# Nanobody mutations against an Archaeoglobus TetR-family regulator

The target was a TetR-family transcriptional regulatory protein from Archaeoglobus.

Target sequence: MTDQSVRIIEAALRLYMKKPPHEVSIEEIAREAKVSKSLIFYHFESKQKLLEEAVMHAFRKMMEEFNPRSVEEVVDYGIGFIAERREFIEFMMYALSQVRIEELERMFGEALEKVASLFEGCRHPRETAIALMAMLDGLSIYSLYFDLGKLEKYREIAMEFVESRRVRA

Starting nanobody, numbered sequentially rather than by an antibody scheme: QVQLVESGGGLVQAGGSLRLSCAASGISISINTMGWYRQAPGKERELVAGISVSGSKTYYADSVKGRFTISRDNAKNTVYLQMNSLKPEDTAVYYCAARLPPFDEPDYWGQGTQVTVSS

The predicted pose of the binder on its target:
Amino acid sequence: MTDQSVRIIEAALRLYMKKPPHEVSIEEIAREAKVSKSLIFYHFESKQKLLEEAVMHAFRKMMEEFNPRSVEEVVDYGIGFIAERREFIEFMMYALSQVRIEELERMFGEALEKVASLFEGCRHPRETAIALMAMLDGLSIYSLYFDLGKLEKYREIAMEFVESRRVRA
Amino acid sequence: QVQLVESGGGLVQAGGSLRLSCAASGISISINTMGWYRQAPGKERELVAGISVSGSKTYYADSVKGRFTISRDNAKNTVYLQMNSLKPEDTAVYYCAARLPPFDEPDYWGQGTQVTVSS
């Protein structure tokens, strides 16, 4: 992606975090990015294509920064995200419906590889990693609809789950 | 409300050391990329050191590489900058900053702490 296209994408993302993406106009994005509408359409076929590219860009940037060294770091990242990143969770729930299944497979596959590498010494390490990710993702979704209360209880539950899966040497 | 509070600045002689601390509240440093920036009088603010969301990757400006070390203590929600072999050129206001992926620009800034290195 070009420097200009990244500027446009990040401007769009900032707006998408503030209100429903389909309510964000090309005019607003142009003002935020300090570019003309013509330049936006030069880089992107449509507003929908820009949204799709923005979702993929956001995920790539998140994955570049996500390099956990332990299961505790995965759990702490997930719990912290629930506590602090509500607007991003809302955006992602909408946004994931806007990309092709093949792109989602690639995105989640990358995340899985990073997490699964930490389950050496556990029963069914790949499946355990998927189950942990599903638990944290599910809590993120439910946090939009339910008061989860003290998140430390969910941290404890996740850590107990992982410990129950360890194989003793 | 997010707050980043720097401490540990001051006056030090060339060749000396200082340790800066950045205490965060309202955000978790374990899910944010943290960085130290500095701004000398009449100069633009520059990134000095950064530490990734997961804490496995660090970045250093060439001018400080080998002399400065960024680290984090997630339990205390605090980021550190150990500054060794200080030079007069390191004189600046040092700012802690938090960057929330996926954005490259920091979302939150501290008020800054003055570091003055005398000859």

Every structure and binding effect here was computed, and none was measured.

## CDR1 and the tip of CDR3

S28→F appeared to impair predicted binding. In CDR1, the backbone of S28 had hydrogen-bonded to target E84. With phenylalanine there, the binder could not be placed reliably, so the cause remained unclear.

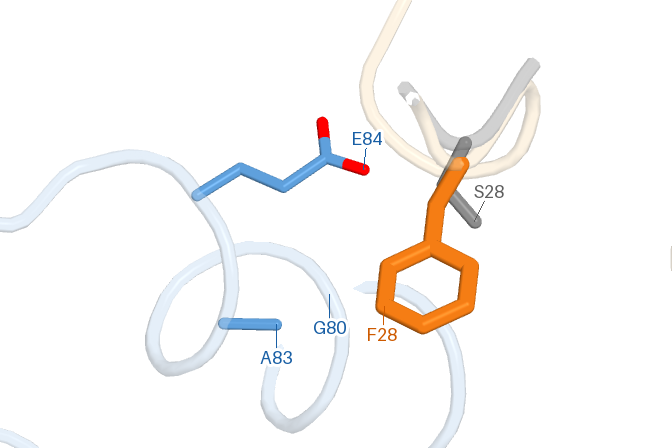
S28→F, with the old side chain in gray, the new one in orange and target G80, A83 and E84 in blue. Only one of the repeated predictions is pictured each time, with dashes for its possible hydrogen bonds; the discussion ignores those that don't recur across predictions.

The F103→H mutant looked like a step backward in the prediction. F103, in CDR3, had rested against target L13, R14 and M17. Histidine gave no dependable pose and may have been too polar for this largely nonpolar patch.

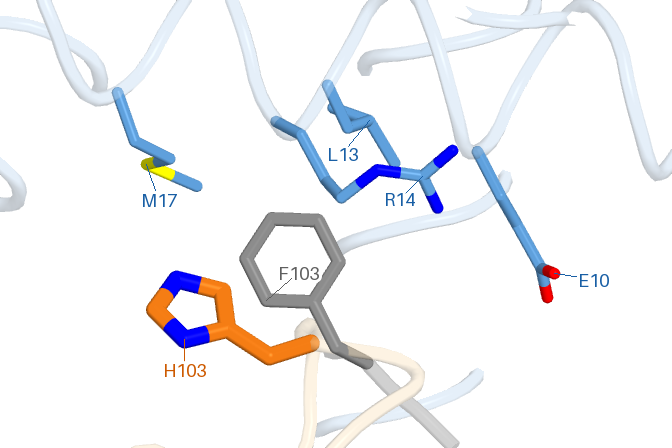
F103→H beside target E10, L13, R14 and M17.

P102→Q left the nanobody a weaker predicted binder. The CDR3 proline had nestled against target A58, K61 and F88. The new pose was uncertain, but a polar amide plausibly suited that surface less well.

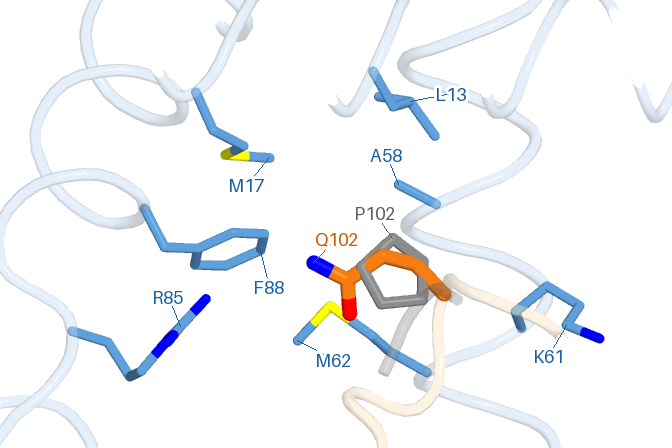
P102→Q among target residues including A58, K61, M62 and F88.

According to the prediction, the I27→F variant bound worse than the best design so far, still the starting sequence. I27 in CDR1 had only grazed target E84, and the variant had no trustworthy pose, so the contacts did not explain the loss.

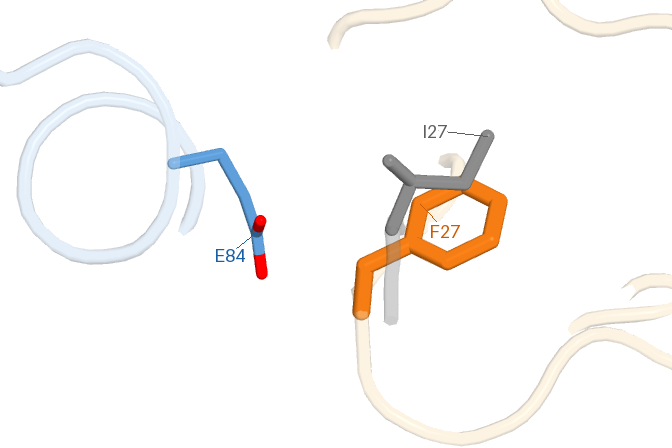
I27→F near target E84.

## CDR2 and the target's N67–R69 loop

Compared with the best design so far, the binder carrying S54→N showed a gain in predicted affinity. Serine had hydrogen-bonded to the backbone of target N67. Asparagine kept that bond, added one from its own backbone to target R69, and both touched and hydrogen-bonded to target E73. Its longer amide probably bridged the loop and the neighbouring helix. N54 was carried forward.

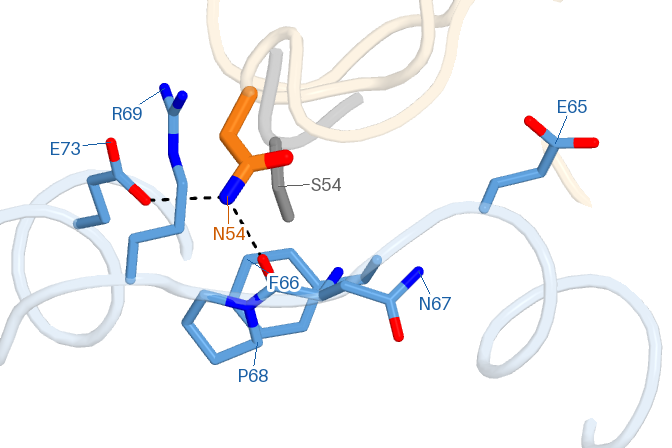
S54→N with target N67, P68, R69 and E73.

## CDR3 and CDR1 on the target's helices

Here F103→L sharply lowered predicted binding. It removed the ring that had lain on target L13, R14 and M17, and no reliable pose emerged. With the rest of the loop unchanged, the smaller leucine may have filled the patch poorly.

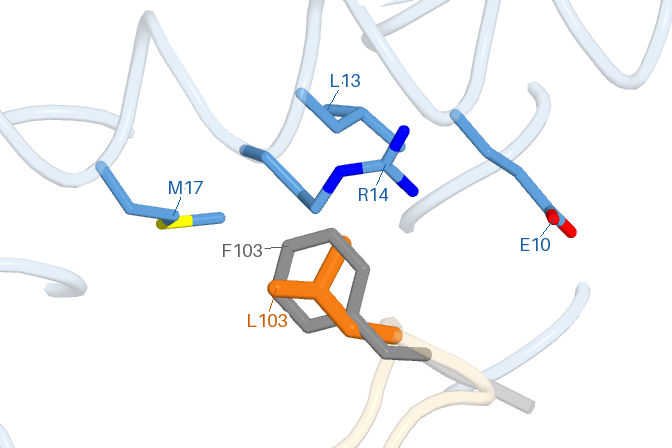
F103→L beside target E10, L13, R14 and M17.

P102→I appeared to weaken binding in the model. Proline had contacted target A58, K61, M62 and F88, whereas the isoleucine variant could not be positioned with confidence. Both residues are nonpolar, so loop shape was a likelier cause than polarity.

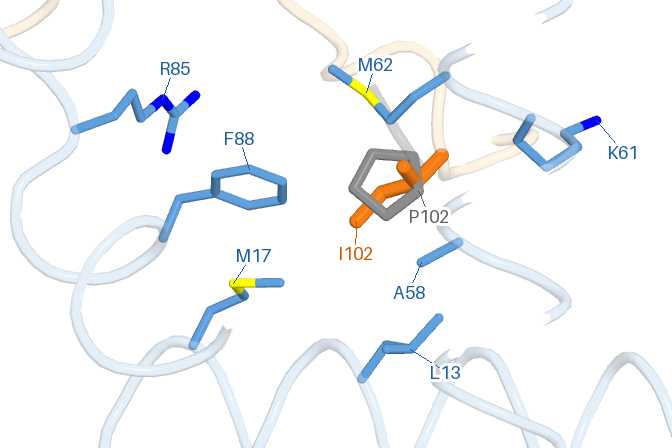
P102→I facing target A58, K61, M62 and F88.

The S28→R + S30→L mutant looked like a predicted improvement. In CDR1, R28 kept the backbone hydrogen bond to target E84, replaced serine's side-chain bond to it with a salt bridge, and lay against target G80. S30 had merely brushed target Y77, while L30 leaned on target D76. A positive charge suited this acidic helix, though neither mutation was tried alone. Both were kept.

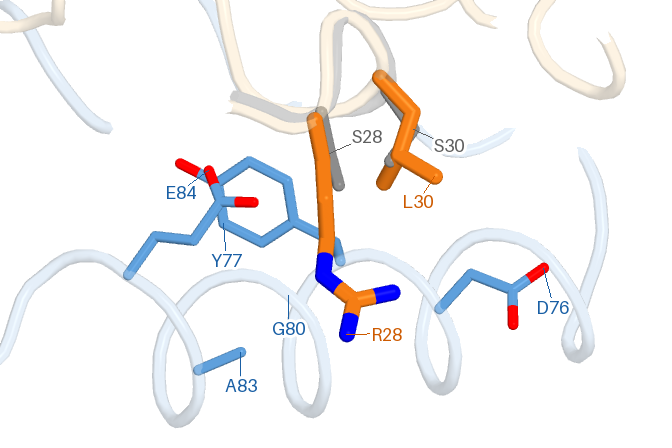
S28→R + S30→L along target D76, Y77, G80, A83 and E84.

D107→E made the nanobody a stronger predicted binder. D107, late in CDR3, had formed a salt bridge with target R14, while E107 held no lasting contact in this variant. The contacts did not account for the gain. E107 was carried forward.

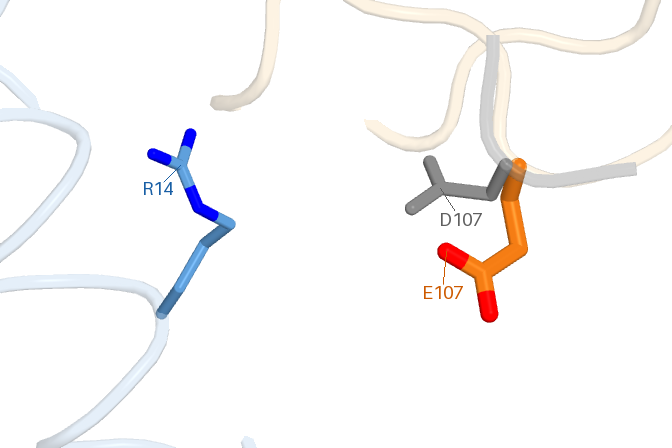
D107→E near target R14.

## Around target R85 and F88

The N32→Y + P102→I variant was predicted to bind about as well as the best design so far. N32 in CDR1 had lacked a stable partner, and Y32 hydrogen-bonded to target R85. I102 covered the same residues as proline. Binder I31 and L100 gained contact with target F81, but losses included the salt bridge from binder R99 to target E65. These changes may have cancelled out, and the pair was not adopted.

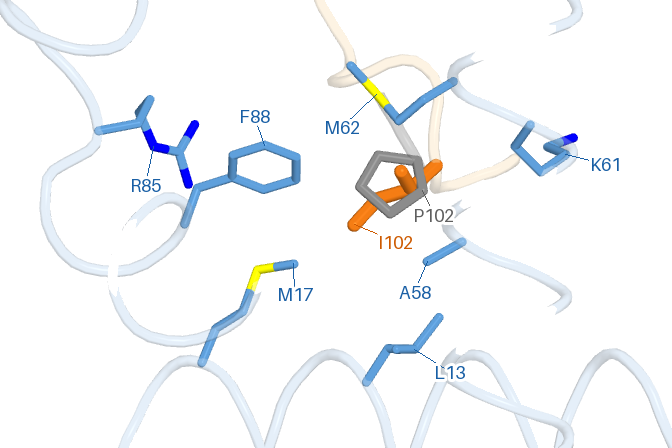
The P102→I part of the pair, with target A58, K61, M62 and F88.

Against the best design so far, N32→Y alone showed a loss of predicted affinity. Y32 again bonded to target R85, but the backbone of binder P101 lost its own bond to that arginine. Binder R28 and I31 also slipped off target G80 and E84, respectively. The new bond seemed to come at the expense of existing contacts.

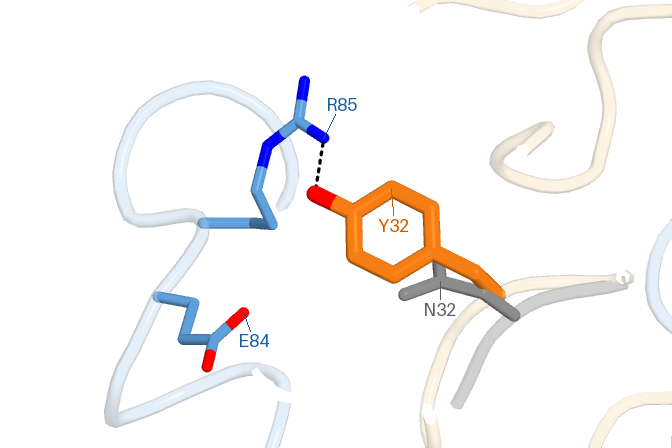
N32→Y beside target E84 and R85.

Here P101→Y greatly reduced predicted binding. The CDR3 proline had touched target E65 and bonded through its backbone to target R85. Tyrosine instead lay against target M17, R85 and F88. CDR1 gained bonds to target R85, but binder N54 lost its bond to target E73 and binder R99 its salt bridge to target E65. The bulky ring probably shifted the binder on the target.

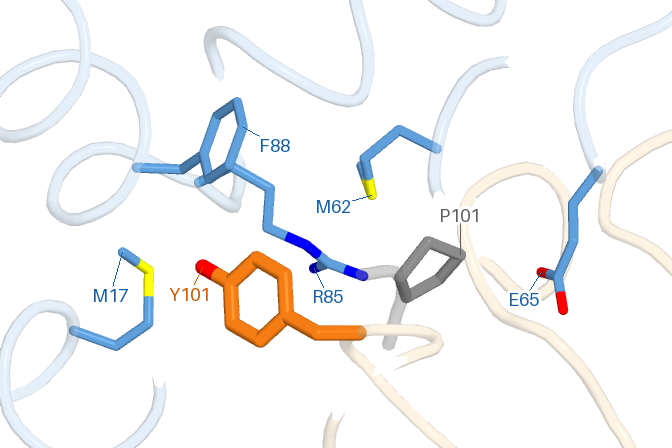
P101→Y among target M17, M62, E65, R85 and F88.

N32→Y + P102→I + F103→L appeared to improve predicted binding. Y32 bonded to target R85, I102 exchanged target K61 for M17, and L103 kept phenylalanine's contacts with target L13, R14 and M17. Binder I31 also gained target F81 and R85. Each mutation had fared worse alone, and the first two together had been neutral, so L103 helped specifically in their company. Perhaps the smaller leucine let I102 settle toward target M17. All three were carried forward.

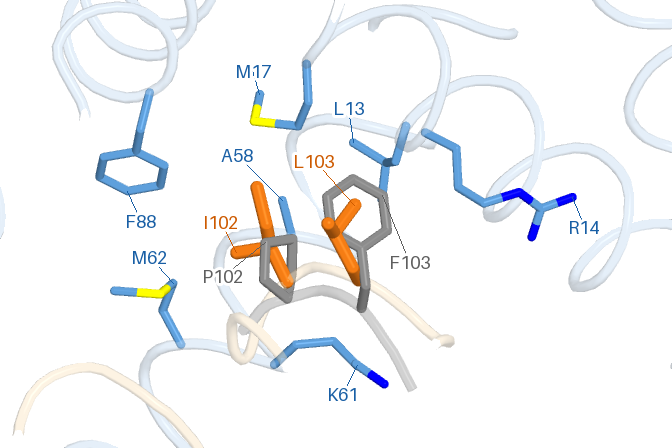
P102→I + F103→L against target L13, R14, M17, A58, M62 and F88.

The R28→E + Y32→E + L103→I mutant looked like a large step backward in the prediction. E28 lost the salt bridge to target E84, E32 formed one with target R85, and I103 touched the same patch as leucine. Binder E105 also came near the target's own E32. Extra negative charge facing an acidic surface was a plausible cause, but no single mutation could be blamed.

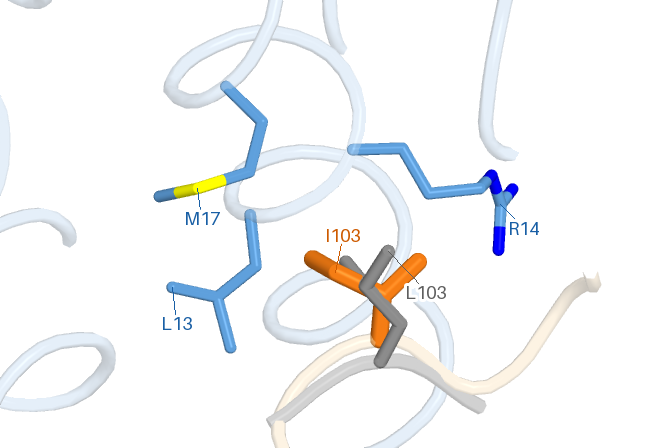
The L103→I part of the variant, with target L13, R14 and M17.

## The target's D76–E84 stretch and E10–R14 patch

L30→V left the nanobody a weaker predicted binder. Valine still touched target D76, as leucine had, but binder R28 lost its salt bridge to target E84 and binder L100 left target R85. The shorter, β-branched side chain may have repositioned CDR1.

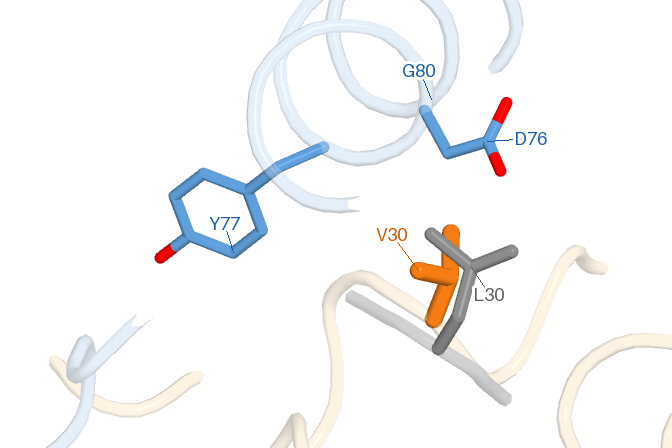
L30→V beside target D76, Y77 and G80.

According to the prediction, the D104→P variant bound far worse than the best design so far. D104 in CDR3 had formed a salt bridge with target R14 while sitting near the like charge of target E10. Proline still touched E10 and removed that repulsion, but the bridge vanished, as did the packing of binder E105 against target R14. Those losses, or a constrained backbone, probably outweighed the relief.

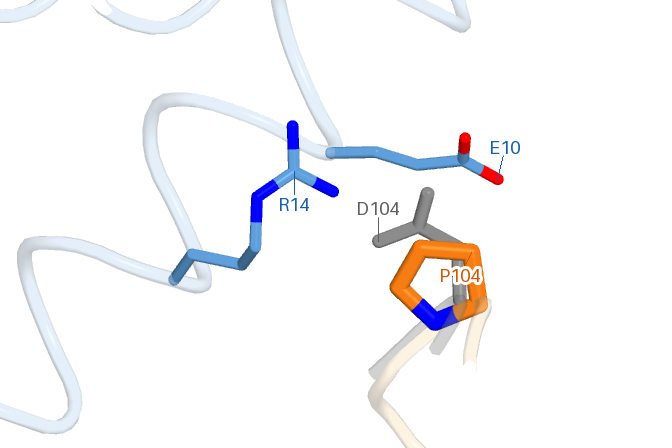
D104→P with target E10 and R14.

Relative to the best design so far, I31→F showed a large loss of predicted affinity. I31 in CDR1 had fitted against target Y77, G80, F81 and R85. Phenylalanine traded target R85 for E84, and binder L100 lost target F81. The space over the glycine was probably too shallow for a ring.

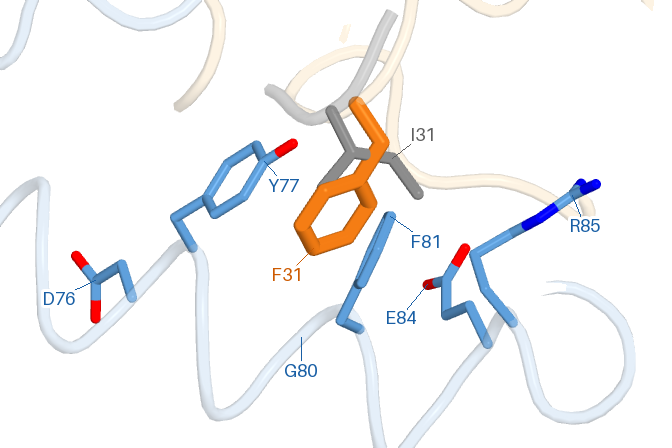
I31→F among target Y77, G80, F81, E84 and R85.

## CDR2 and the flanks of CDR1 and CDR3

Here I27→L + N54→D + R99→L kept predicted binding about steady. L27, like isoleucine, only skimmed target E84. D54 retained just the backbone bond to target R69, losing target N67 and E73. L99 made no lasting contact but removed a positive charge near target K61, which may have offset the CDR2 losses. The variant was not adopted.

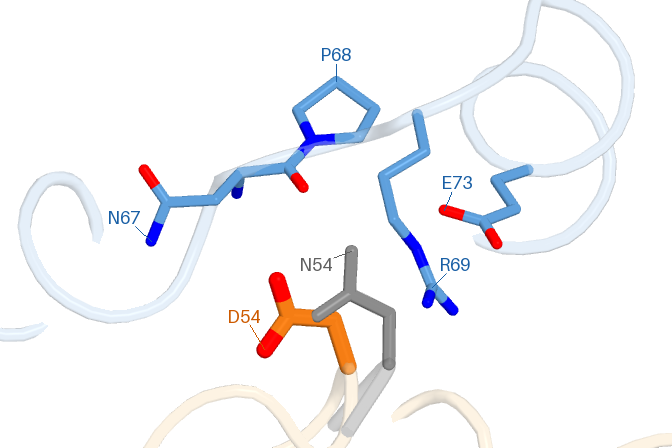
The N54→D part of the variant, with target N67, P68, R69 and E73.

## The whole interface

The best design overall carried S28→R + S30→L + N32→Y + S54→N + P102→I + F103→L + D107→E. It was predicted to bind far better than the start, with a confidently modelled interface in which binder E107 now formed a salt bridge with target R85.

Final sequence: QVQLVESGGGLVQAGGSLRLSCAASGIRILIYTMGWYRQAPGKERELVAGISVNGSKTYYADSVKGRFTISRDNAKNTVYLQMNSLKPEDTAVYYCAARLPILDEPEYWGQGTQVTVSS

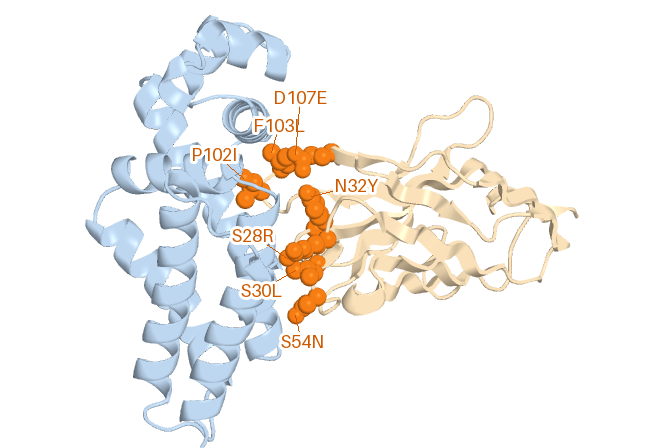
The final complex, with the target in pale blue, the binder in pale orange and the side chains that differ from the start as orange spheres.

In CDR1, the predictions favored a positive R28 at target E84 together with leucine at 30 against target D76, and an aliphatic I31 over target Y77, G80 and F81. In CDR2, they favored a neutral amide at 54, linking target N67, R69 and E73. In CDR3, they favored proline at 101, an acid at 104 for target R14, glutamate at 107, and nonpolar residues at 102 and 103 across target L13, M17, A58, M62 and F88. Binder Y32, I102 and L103 were favored as a set, but not singly.

The predictions disfavored phenylalanine at binder positions 27, 28 and 31, tyrosine at 101, polar residues at 102 and 103, valine at 30 and proline at 104. Less certainly, they also argued against adding acidic residues to CDR1.